Scientist: How does a nanobody grip a surface that mixes oily patches with charged groups? Burying the first tends to pay, while burying the second costs unless they find partners. The target is a phosphoglycerate mutase from Candidatus Buchananbacteria.

Its sequence is: MNFRKLEAKECRLIIMRHGTNGEYRDSRPKDTICDESYEQAFKFGFKLRAGGIKLDEVVMSPRGRAVKAAFACAEGNSKVGESLPSFRTDERMRDGSNDKPEIVAIVKAYAEKKGIGSEQACVECPDPEVRGYILKRAEEHAALWRVLARWNTGQTILACGHGGLIEPGILLLKNPETPSLPQAGQPIQYLEMGGAVELILTSAGELVEENYLR

The starting nanobody is: QVQLVESGGGLVQAGGSLRLACIASGRGFSSLNVAWFRQAPGKEREFVAAINRRGDRAYYGESVKGRFTISRDNAKNTVYLQMNRLKPEDTAVYFCAAFGVRPGRSGSLIPEDFWGQGTQVTVSS

Backbone model:
């Protein structure tokens, strides 16, 4: 991977979706990612570093699966003898399951009925309460990313979160004057499990570049 | 294989303190990052604090920042969570987890993910 140098007053955000949940010998999976997903995140961090990207800060959902994925990526990005970047959680990146389990249930049912992924179902579900909630969460994501850009020029920040919330957050950065979810059938790009996107924002919060990574 | 055992949980009045320990058996604990998570009834597990494998960086969830301190003593294979100014909302089962990668044969990386069984912390008003 090759990355351009940041211009004055630019910030690079690497937005990563956590990988798949783990299978354990125990009968119940924990809030984590499987070994393959951990290794994938570690290798991704290494590839970022080989391409000239050193992570300066990590912002992550407080969920165990996002925390573990973020640690894996940051560890892979760090050379021998380097300290890991600074980490923090941010509630604006959390999933909906503790906050609005009834909304999550509607989205899951819609995803199953349509045969689509949960990230796509979050964006496409026609239920007005779902759309209202997803838009609110997308606004929170975009607001966080604008704040990160304002205060972290010249830096690269890893942000680890959840599919179905990252994608509409990016759409709001592209359309800041009239924040709305896309209508059904409008094409948008979704992150796969363990996938990532590079966003370059100005300190004023303007999205300059969007590059999907793997 | 690494096994993790939590200790130090119990019942405490609001405003009180507890010190949890995550004690590891087996080799390689000093090469793993360690985090504390907690789970309240009816809620998903959530992040509390983490310390990197070197012990030179500590990280905290917003709800505990300034009240909780994580530390590690690699000579004792132990990570501590000092919990001060406890509130009833801190009531949960607290789990430690250790995670990272180690080299395998032929230069492969082997992910490692170990969890304790948890210790109950109950904060009464």
């Amino acid at each position: 991977m090759n990355f351009r140098k940041l211009e004055a007053k630019e910030c690079r955000l690497i937005i990563m979706r956590h990988g798949t949940n783990g299978e354990y010998r125990d009968s119940r999976p924990k809030d984590t990612i499987c070994d393959e997903s951990y290794e994938q995140a570690f290798k991704f961090g290494f590839k970022l570093r080989a391409g000239g990207i050193k992570l300066d800060e990590v912002v992550m959902s407080p969920r165990g699966r996002a925390v573990k994925a973020a640690f894996a990526c940051a560890e892979g990005n760090s050379k021998v003898g380097e300290s890991l970047p600074s980490f923090r959680t941010d509630e604006r990146m959390r999933d909906g399951s503790n906050d609005k389990p009834e909304i999550v249930a509607i989205v899951k049912a819609y995803a199953e009925k349509k045969g689509i992924g949960s990230e796509q179902a979050c964006v496409e579900c026609p239920d007005p309460e779902v759309r209202g909630y997803i838009l609110k969460r997308a606004e929170e994501h975009a607001a966080l990313w604008r704040v990160l850009a304002r205060w972290n020029t010249g830096q690269t920040i890893l942000a680890c979160g959840h599919g179905g919330l990252i994608e509409p957050g990016i759409l709001l950065l592209k359309n800041p004057e009239t924040p709305s979810l896309p209508q059904a059938g409008q094409p948008i790009q979704y992150l796969e499990m363990g996938g990532a996107v590079e966003l370059i924002l100005t300190s004023a919060g303007e999205l300059v570049e969007e590059n999907y990574l793997r | 294989q690494v096994q993790l055992v939590e200790s130090g949980g119990g019942l405490v009045q609001a405003g009180g303190s507890l010190r949890l320990a995550c004690i590891a058996s087996g080799r390689g604990f000093s090469s793993l990052n360690v985090a504390w998570f907690r789970q309240a009834p009816g809620k998903e597990r959530e992040f509390v604090a983490a310390i990197n494998r070197r012990g030179d960086r500590a990280y905290y969830g917003e709800s505990v920042k300034g009240r909780f301190t994580i530390s590690r003593d690699n000579a004792k294979n132990t990570v501590y969570l000092q919990m001060n100014r406890l509130k009833p909302e801190d009531t949960a089962v607290y789990f430690c987890a250790a995670f990272g990668v180690r080299p395998g044969r032929s230069g492969s990386l082997i992910p490692e993910d170990f969890w304790g069984q948890g210790t109950q912390v109950t904060v009464s008003s």

Colleague: The site sets aromatic Y38, F42 and F71 among charged K68 and E75, all on target helices, with L84 on a loop. Numbering runs sequentially along each chain, without an antibody scheme. Nothing here is measured: a model predicts every structure and every effect on binding. Each trial changes the best design so far, the reference, and is compared with it.

Scientist: Does G100S, in the binder's CDR3 loop, make this a better binder?

Colleague: No, probably a worse one, by prediction. The glycine only grazes target Y38 and E75, and the serine variant cannot be placed reliably. Even a small side chain may be awkward here.

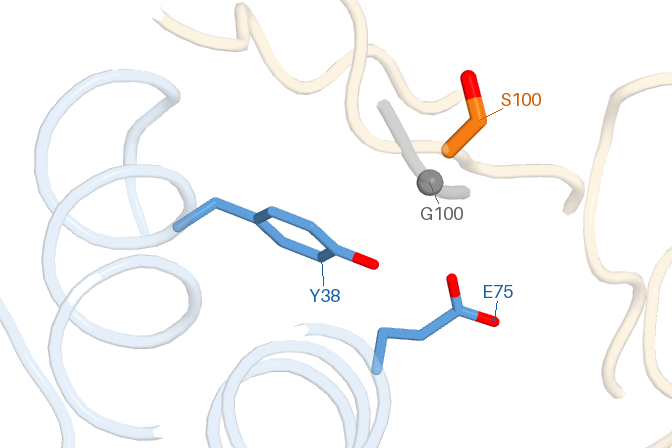
G100S beside target Y38 and E75, with the old residue gray, the new one orange and the target's residues blue. In every panel, a dashed line is a polar contact in that particular model; the discussion ignores those that don't recur across predictions.

Scientist: Describe the change in predicted affinity from G100Y.

Colleague: Predicted affinity falls. A tyrosine could in principle lie against target Y38, but glycine's light contact gives way to an uncertain binding mode. There may be no room, or the loop may need a backbone shape that glycine adopts most easily.

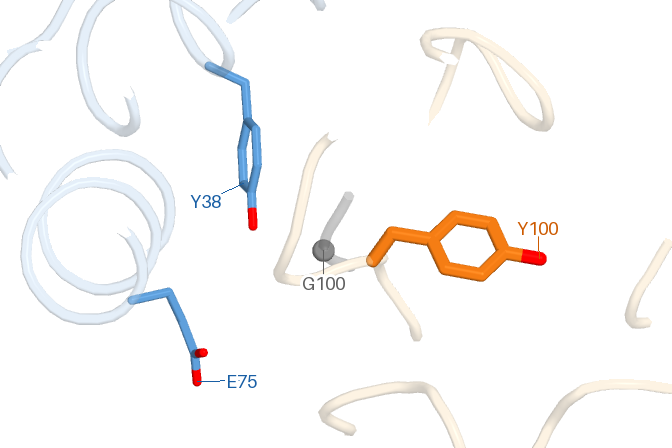
G100Y with target Y38 and E75.

Scientist: Any binding penalty from D113A, further along CDR3?

Colleague: Yes, a predicted penalty. The aspartate hydrogen-bonds to target T32 and lies against K68, forming a salt bridge with it. Alanine's methyl can make neither bond, which plausibly explains why no dependable complex emerges.

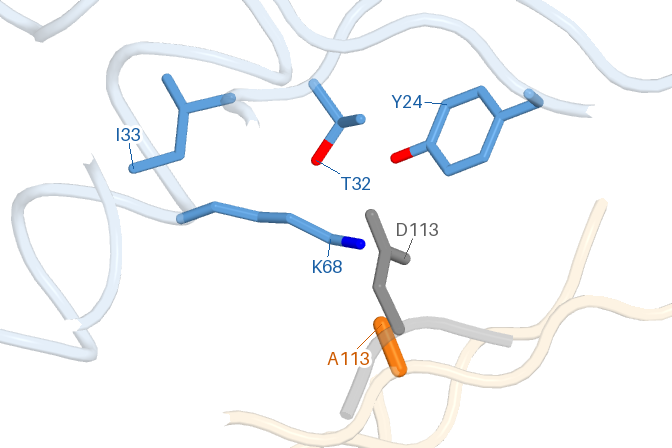
D113A with target Y24, T32, I33 and K68.

Scientist: Could you tell me whether F99Y, also in CDR3, is likely to hurt the interaction?

Colleague: Yes, it is predicted to hurt. The phenylalanine nestles among target Y38, K68 and F71, whereas the tyrosine variant has no clear placement. The only addition is a hydroxyl, so I infer that this spot has little tolerance for extra length or polarity.

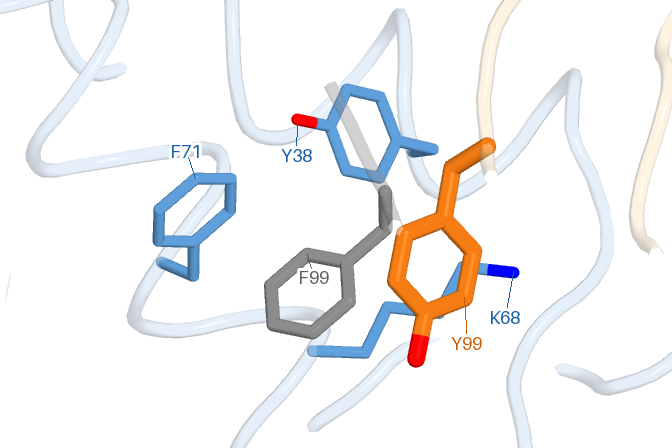
F99Y with target Y38, K68 and F71.

Scientist: Is the CDR3 change I110T likely to harm binding?

Colleague: No, it is predicted to be about neutral. The isoleucine has no lasting target contact, and the smaller, polar threonine merely brushes target D35, with the binder sitting differently. The starting design remains the reference.

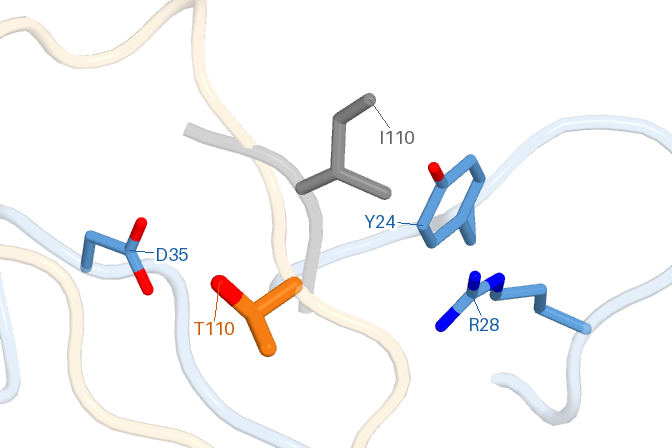
I110T with target Y24, R28 and D35, the old binder overlaid on the new pose.

Scientist: What happens to binding with N52I and R57K together, in CDR2?

Colleague: Predicted binding goes up greatly. Binder N52 only skims target L84, while isoleucine settles against it, a natural pairing of oily side chains. Binder R57 hydrogen-bonds to the L84 backbone, whereas lysine just grazes S83 and L84. Elsewhere, binder Y59 leaves target F71, and binder E44 nears the like-charged target D31.

The new packing may outweigh those apparent costs, but neither change is tested alone, so neither can take the credit. Both enter the reference.

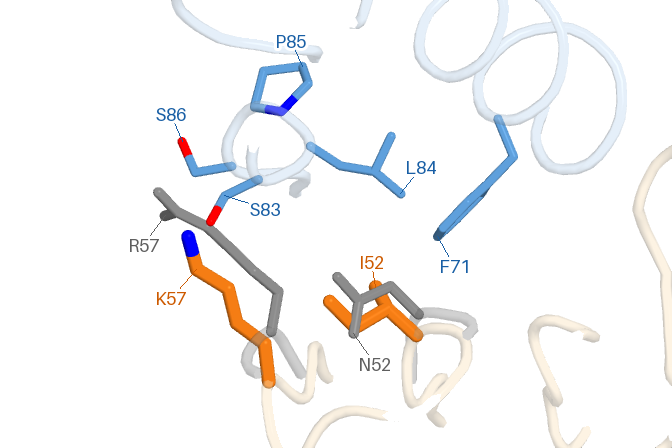
N52I and R57K with target F71, S83, L84, P85 and S86.

Scientist: Does R102I, in CDR3, make a better binder?

Colleague: No, the model predicts a worse one. A charged side chain becomes an oily one, but neither keeps steady contact with the target, so the contacts don't explain the loss.

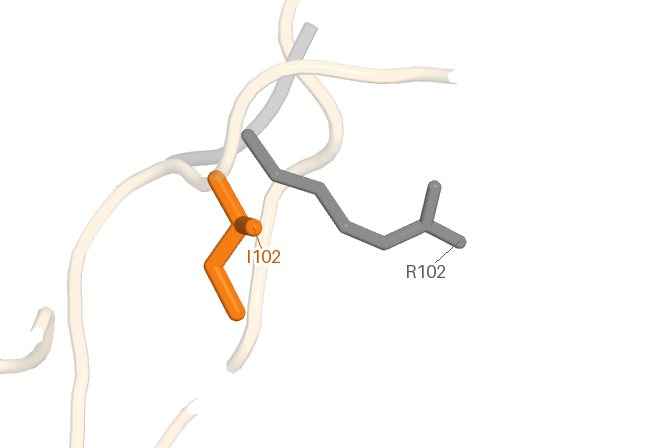
R102I, with no target residue close enough to be drawn.

Scientist: Describe the change in predicted affinity from G100F.

Colleague: Predicted affinity falls sharply. Glycine's glancing contact with target Y38 and E75 gives way to an unresolved complex. Phenylalanine lacks the hydroxyl of serine and tyrosine, so polarity is unlikely to be their shared problem. Having a side chain at all may be.

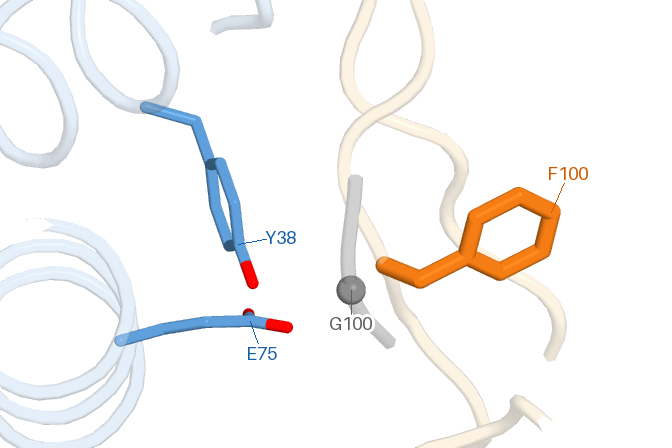
G100F with target Y38 and E75.

Scientist: Any binding penalty from I52P with F99R?

Colleague: Yes, a large predicted penalty. The binder gives up both the isoleucine against target L84 and the ring among Y38, K68 and F71, and it no longer docks convincingly. Proline could distort CDR2, and arginine could bring positive charge close to target K68. Their shares of the loss can't be separated.

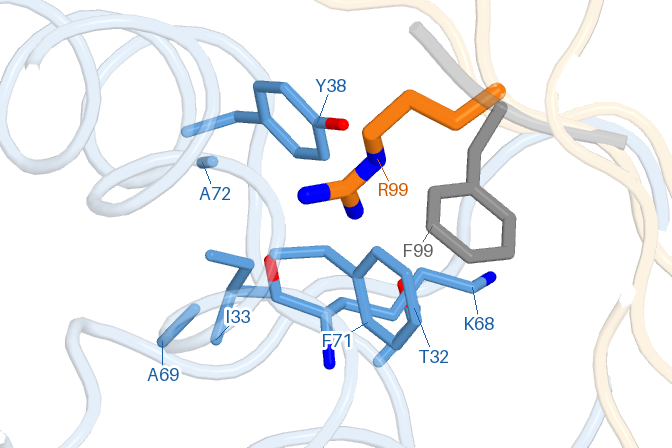
F99R overlaid on the earlier pose, with target T32, I33, Y38, K68, A69, F71 and A72.

Scientist: Could you tell me whether F99I is likely to hurt the interaction?

Colleague: Yes, the prediction is that it does. Isoleucine keeps the contacts with target K68 and F71 but loses Y38, and binder V101 comes away from target F42. Binder F47 picks up target M60, and binder L109 picks up target E39, apparently without making up the difference. With the tyrosine result, this suggests that position 99 needs phenylalanine's particular shape as well as its oiliness.

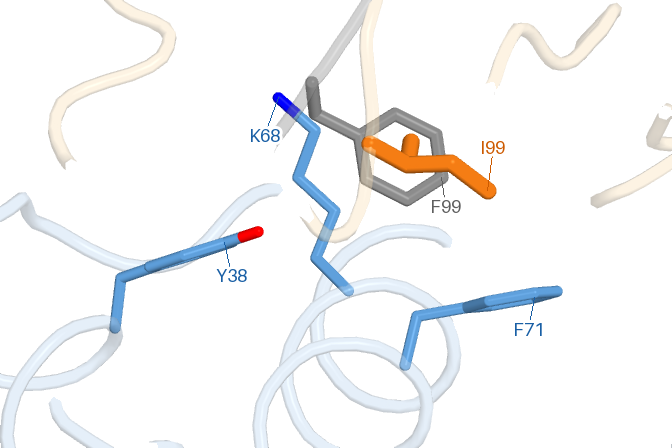
F99I with target Y38, K68 and F71.

Scientist: Is K57D with F99Q likely to harm binding?

Colleague: Yes, it is predicted to be very harmful. Aspartate reverses a charge lying lightly against target S83 and L84, while glutamine replaces the ring among Y38, K68 and F71 with a polar amide. No trustworthy pose results. Losing the ring would fit the other results at 99, though K57D may contribute.

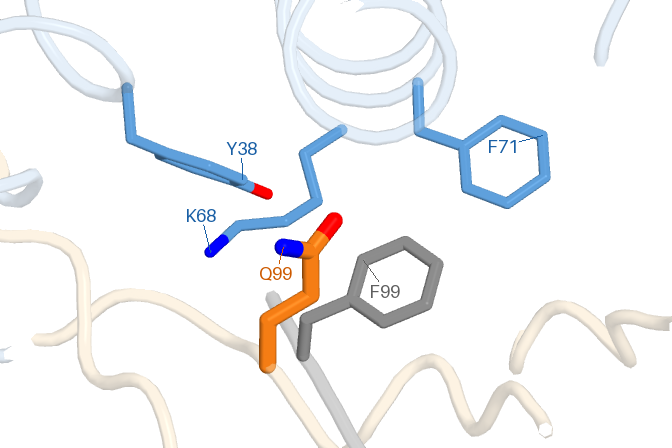
F99Q with target Y38, K68 and F71.

Scientist: What happens to binding in the P103I variant, in CDR3?

Colleague: It is predicted to go up a great deal. Neither proline nor isoleucine holds a steady target contact here, but binder L109 gains contacts with target E39 and K43. Removing proline's backbone constraint may let the loop settle better against that helix. P103I joins the reference.

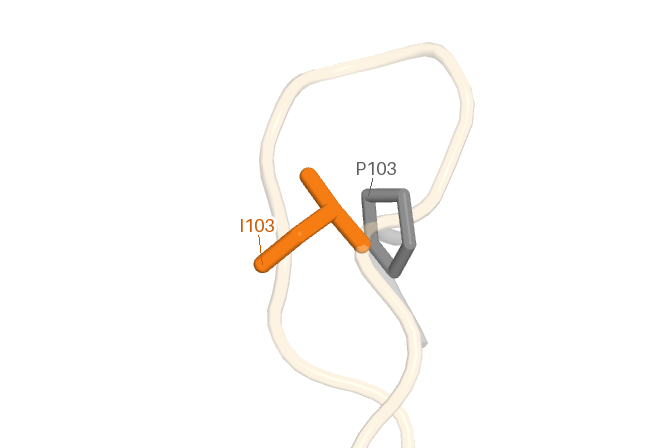
P103I, with no target residue close enough to be drawn.

Scientist: Does G100A make a better binder?

Colleague: No, a far worse one, according to the model. In this reference the G100 backbone hydrogen-bonds to target Y38, and with alanine the complex cannot be modelled with confidence. That a lone methyl does this strengthens the inference that the loop needs glycine's compactness or backbone freedom.

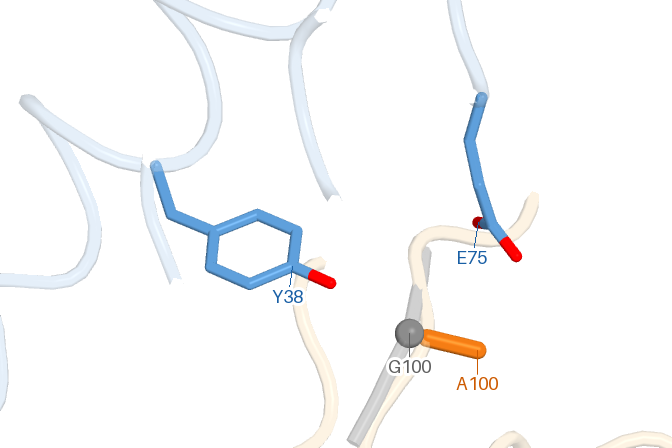
G100A with target Y38 and E75.

Scientist: Describe the change in predicted affinity from N33R, in CDR1, together with G100I.

Colleague: Predicted affinity drops steeply. Binder N33 rests against target F71 and hydrogen-bonds to E75, while G100 bonds to target Y38 through its backbone. Arginine might in principle pair with E75, but the variant finds no reliable pose. Given the other results at 100, G100I could be enough, so this says little about N33R alone.

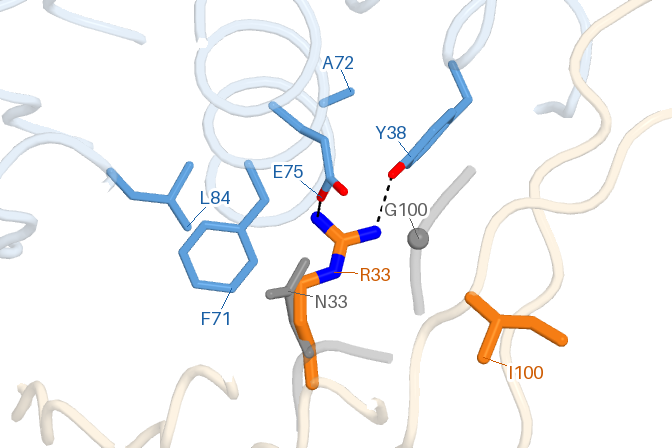
N33R and G100I with target Y38, F71, A72, E75 and L84.

Scientist: Any binding penalty from R102I on the current reference?

Colleague: None; it's a large predicted bonus. Position 102 still has no steady target contact, but its neighbours gain some. The binder's V101 backbone hydrogen-bonds to target E75, its I103 meets target F42, and its P111 meets target E39.

The same change was predicted to hurt earlier, and the only difference in background is P103I. Perhaps the loop can adopt this arrangement only once the proline is gone. R102I is carried forward.

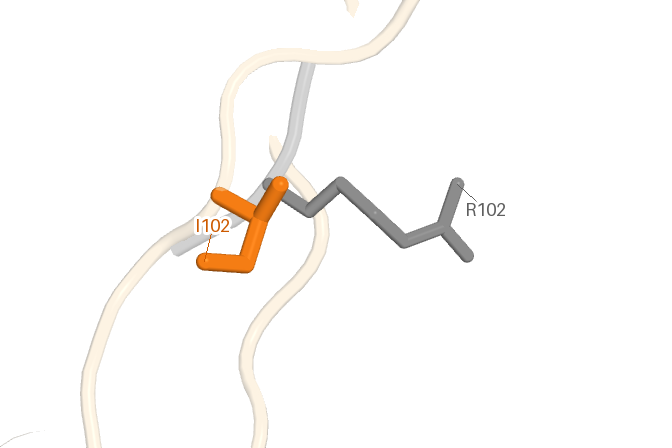
R102I, with no target residue near enough to show.

Scientist: Could you tell me whether D113R is likely to hurt the interaction?

Colleague: Yes, it is predicted to hurt badly. The aspartate now forms salt bridges with target R28 and K68, hydrogen-bonds to T32 and Y38, and fits against Y38 and K68. Arginine would put a long, positive side chain among positive partners, and no credible pose is found. Since alanine also loses, the carboxylate itself seems to matter.

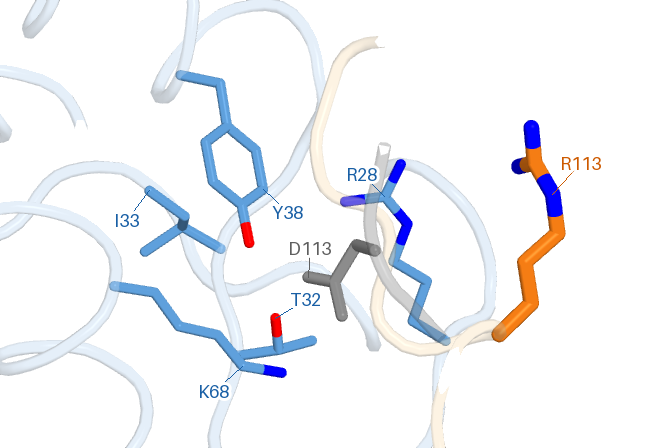
D113R overlaid on the earlier pose, with target R28, T32, I33, Y38 and K68.

Scientist: Is L109D, in CDR3, likely to harm binding?

Colleague: Yes, the model rates it very harmful. Leucine lies across target E39, F42 and K43, whereas aspartate keeps no steady contact and the binder shifts its pose. Although K43 is positive, this patch seems to want a hydrocarbon covering, and nearby E39 could repel an acid.

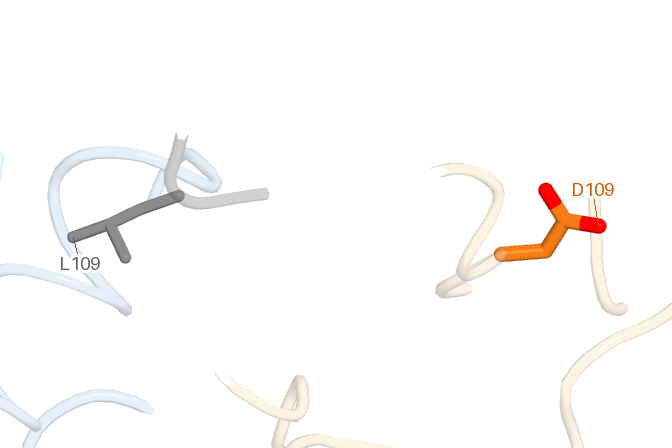
L109D with the old binder overlaid on the new pose and no target residue close enough to be drawn.

Scientist: What happens to binding in the N33F variant?

Colleague: Predicted binding goes far down. The ring touches target F71, E75 and L84, but cannot make asparagine's hydrogen bond to E75. The binder also loses the V101 backbone bond to target E75, the I103 contact with target F42, and its K43 bond to the target N98 backbone.

New salt bridges from binder E44 and E46 to target R63 and R94 respectively, and contact between binder R45 and target D31, don't rescue it. I infer that the bulky ring crowds E75 and unsettles the neighbouring CDR3.

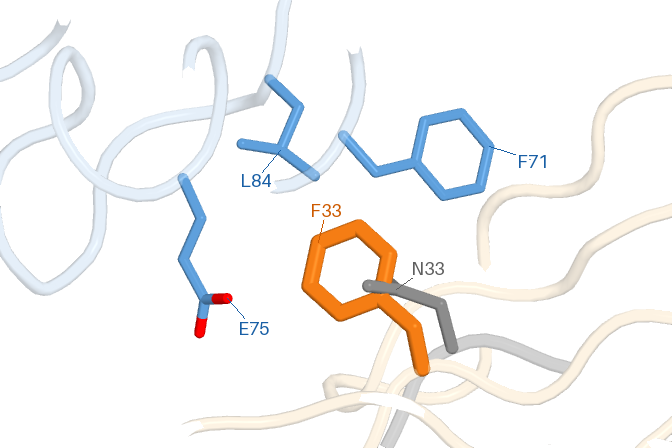
N33F with target F71, E75 and L84.

Scientist: Which design comes out best overall?

Colleague: The one carrying N52I, R57K, R102I and P103I. It is predicted to bind far better than the start, with a confidently modelled interface.

Its sequence is: QVQLVESGGGLVQAGGSLRLACIASGRGFSSLNVAWFRQAPGKEREFVAAIIRRGDKAYYGESVKGRFTISRDNAKNTVYLQMNRLKPEDTAVYFCAAFGVIIGRSGSLIPEDFWGQGTQVTVSS

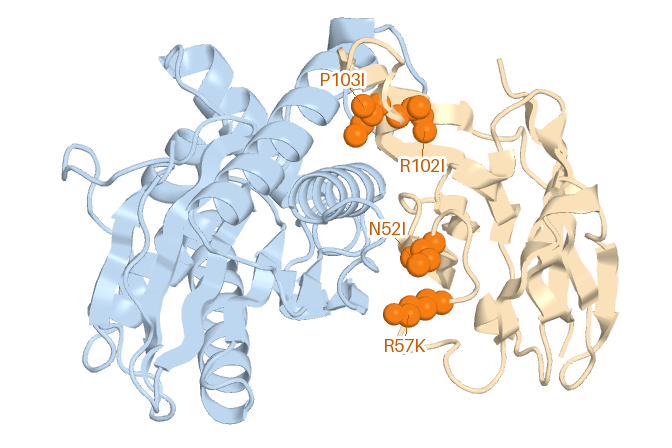
The final complex, with the target pale blue, the binder pale orange and the side chains that differ from the start as orange spheres.

Scientist: So what does this target want from a binder?

Colleague: The predictions favor oily side chains over its oily patches, with polar partners kept for its charges. In CDR3, that means phenylalanine at 99 against target K68 and F71, glycine at 100, leucine at 109 over target F42, and aspartate at 113 between target R28 and K68. Isoleucine is favored at 103, and at 102 once 103 has changed, seemingly by shaping the loop.

In CDR1, the small, polar N33 suits target E75. In CDR2, I52 against target L84 is favored as a pair with K57. Binder R53, Y59, V101 and P111, and framework residues including F37, E44, F47 and W115, also carry the modelled interface, though no trial changes them.

The predictions argue against any side chain at 100, replacing the phenylalanine at 99, removing or reversing the charge at 113, an acid at 109, and a bulky ring at 33.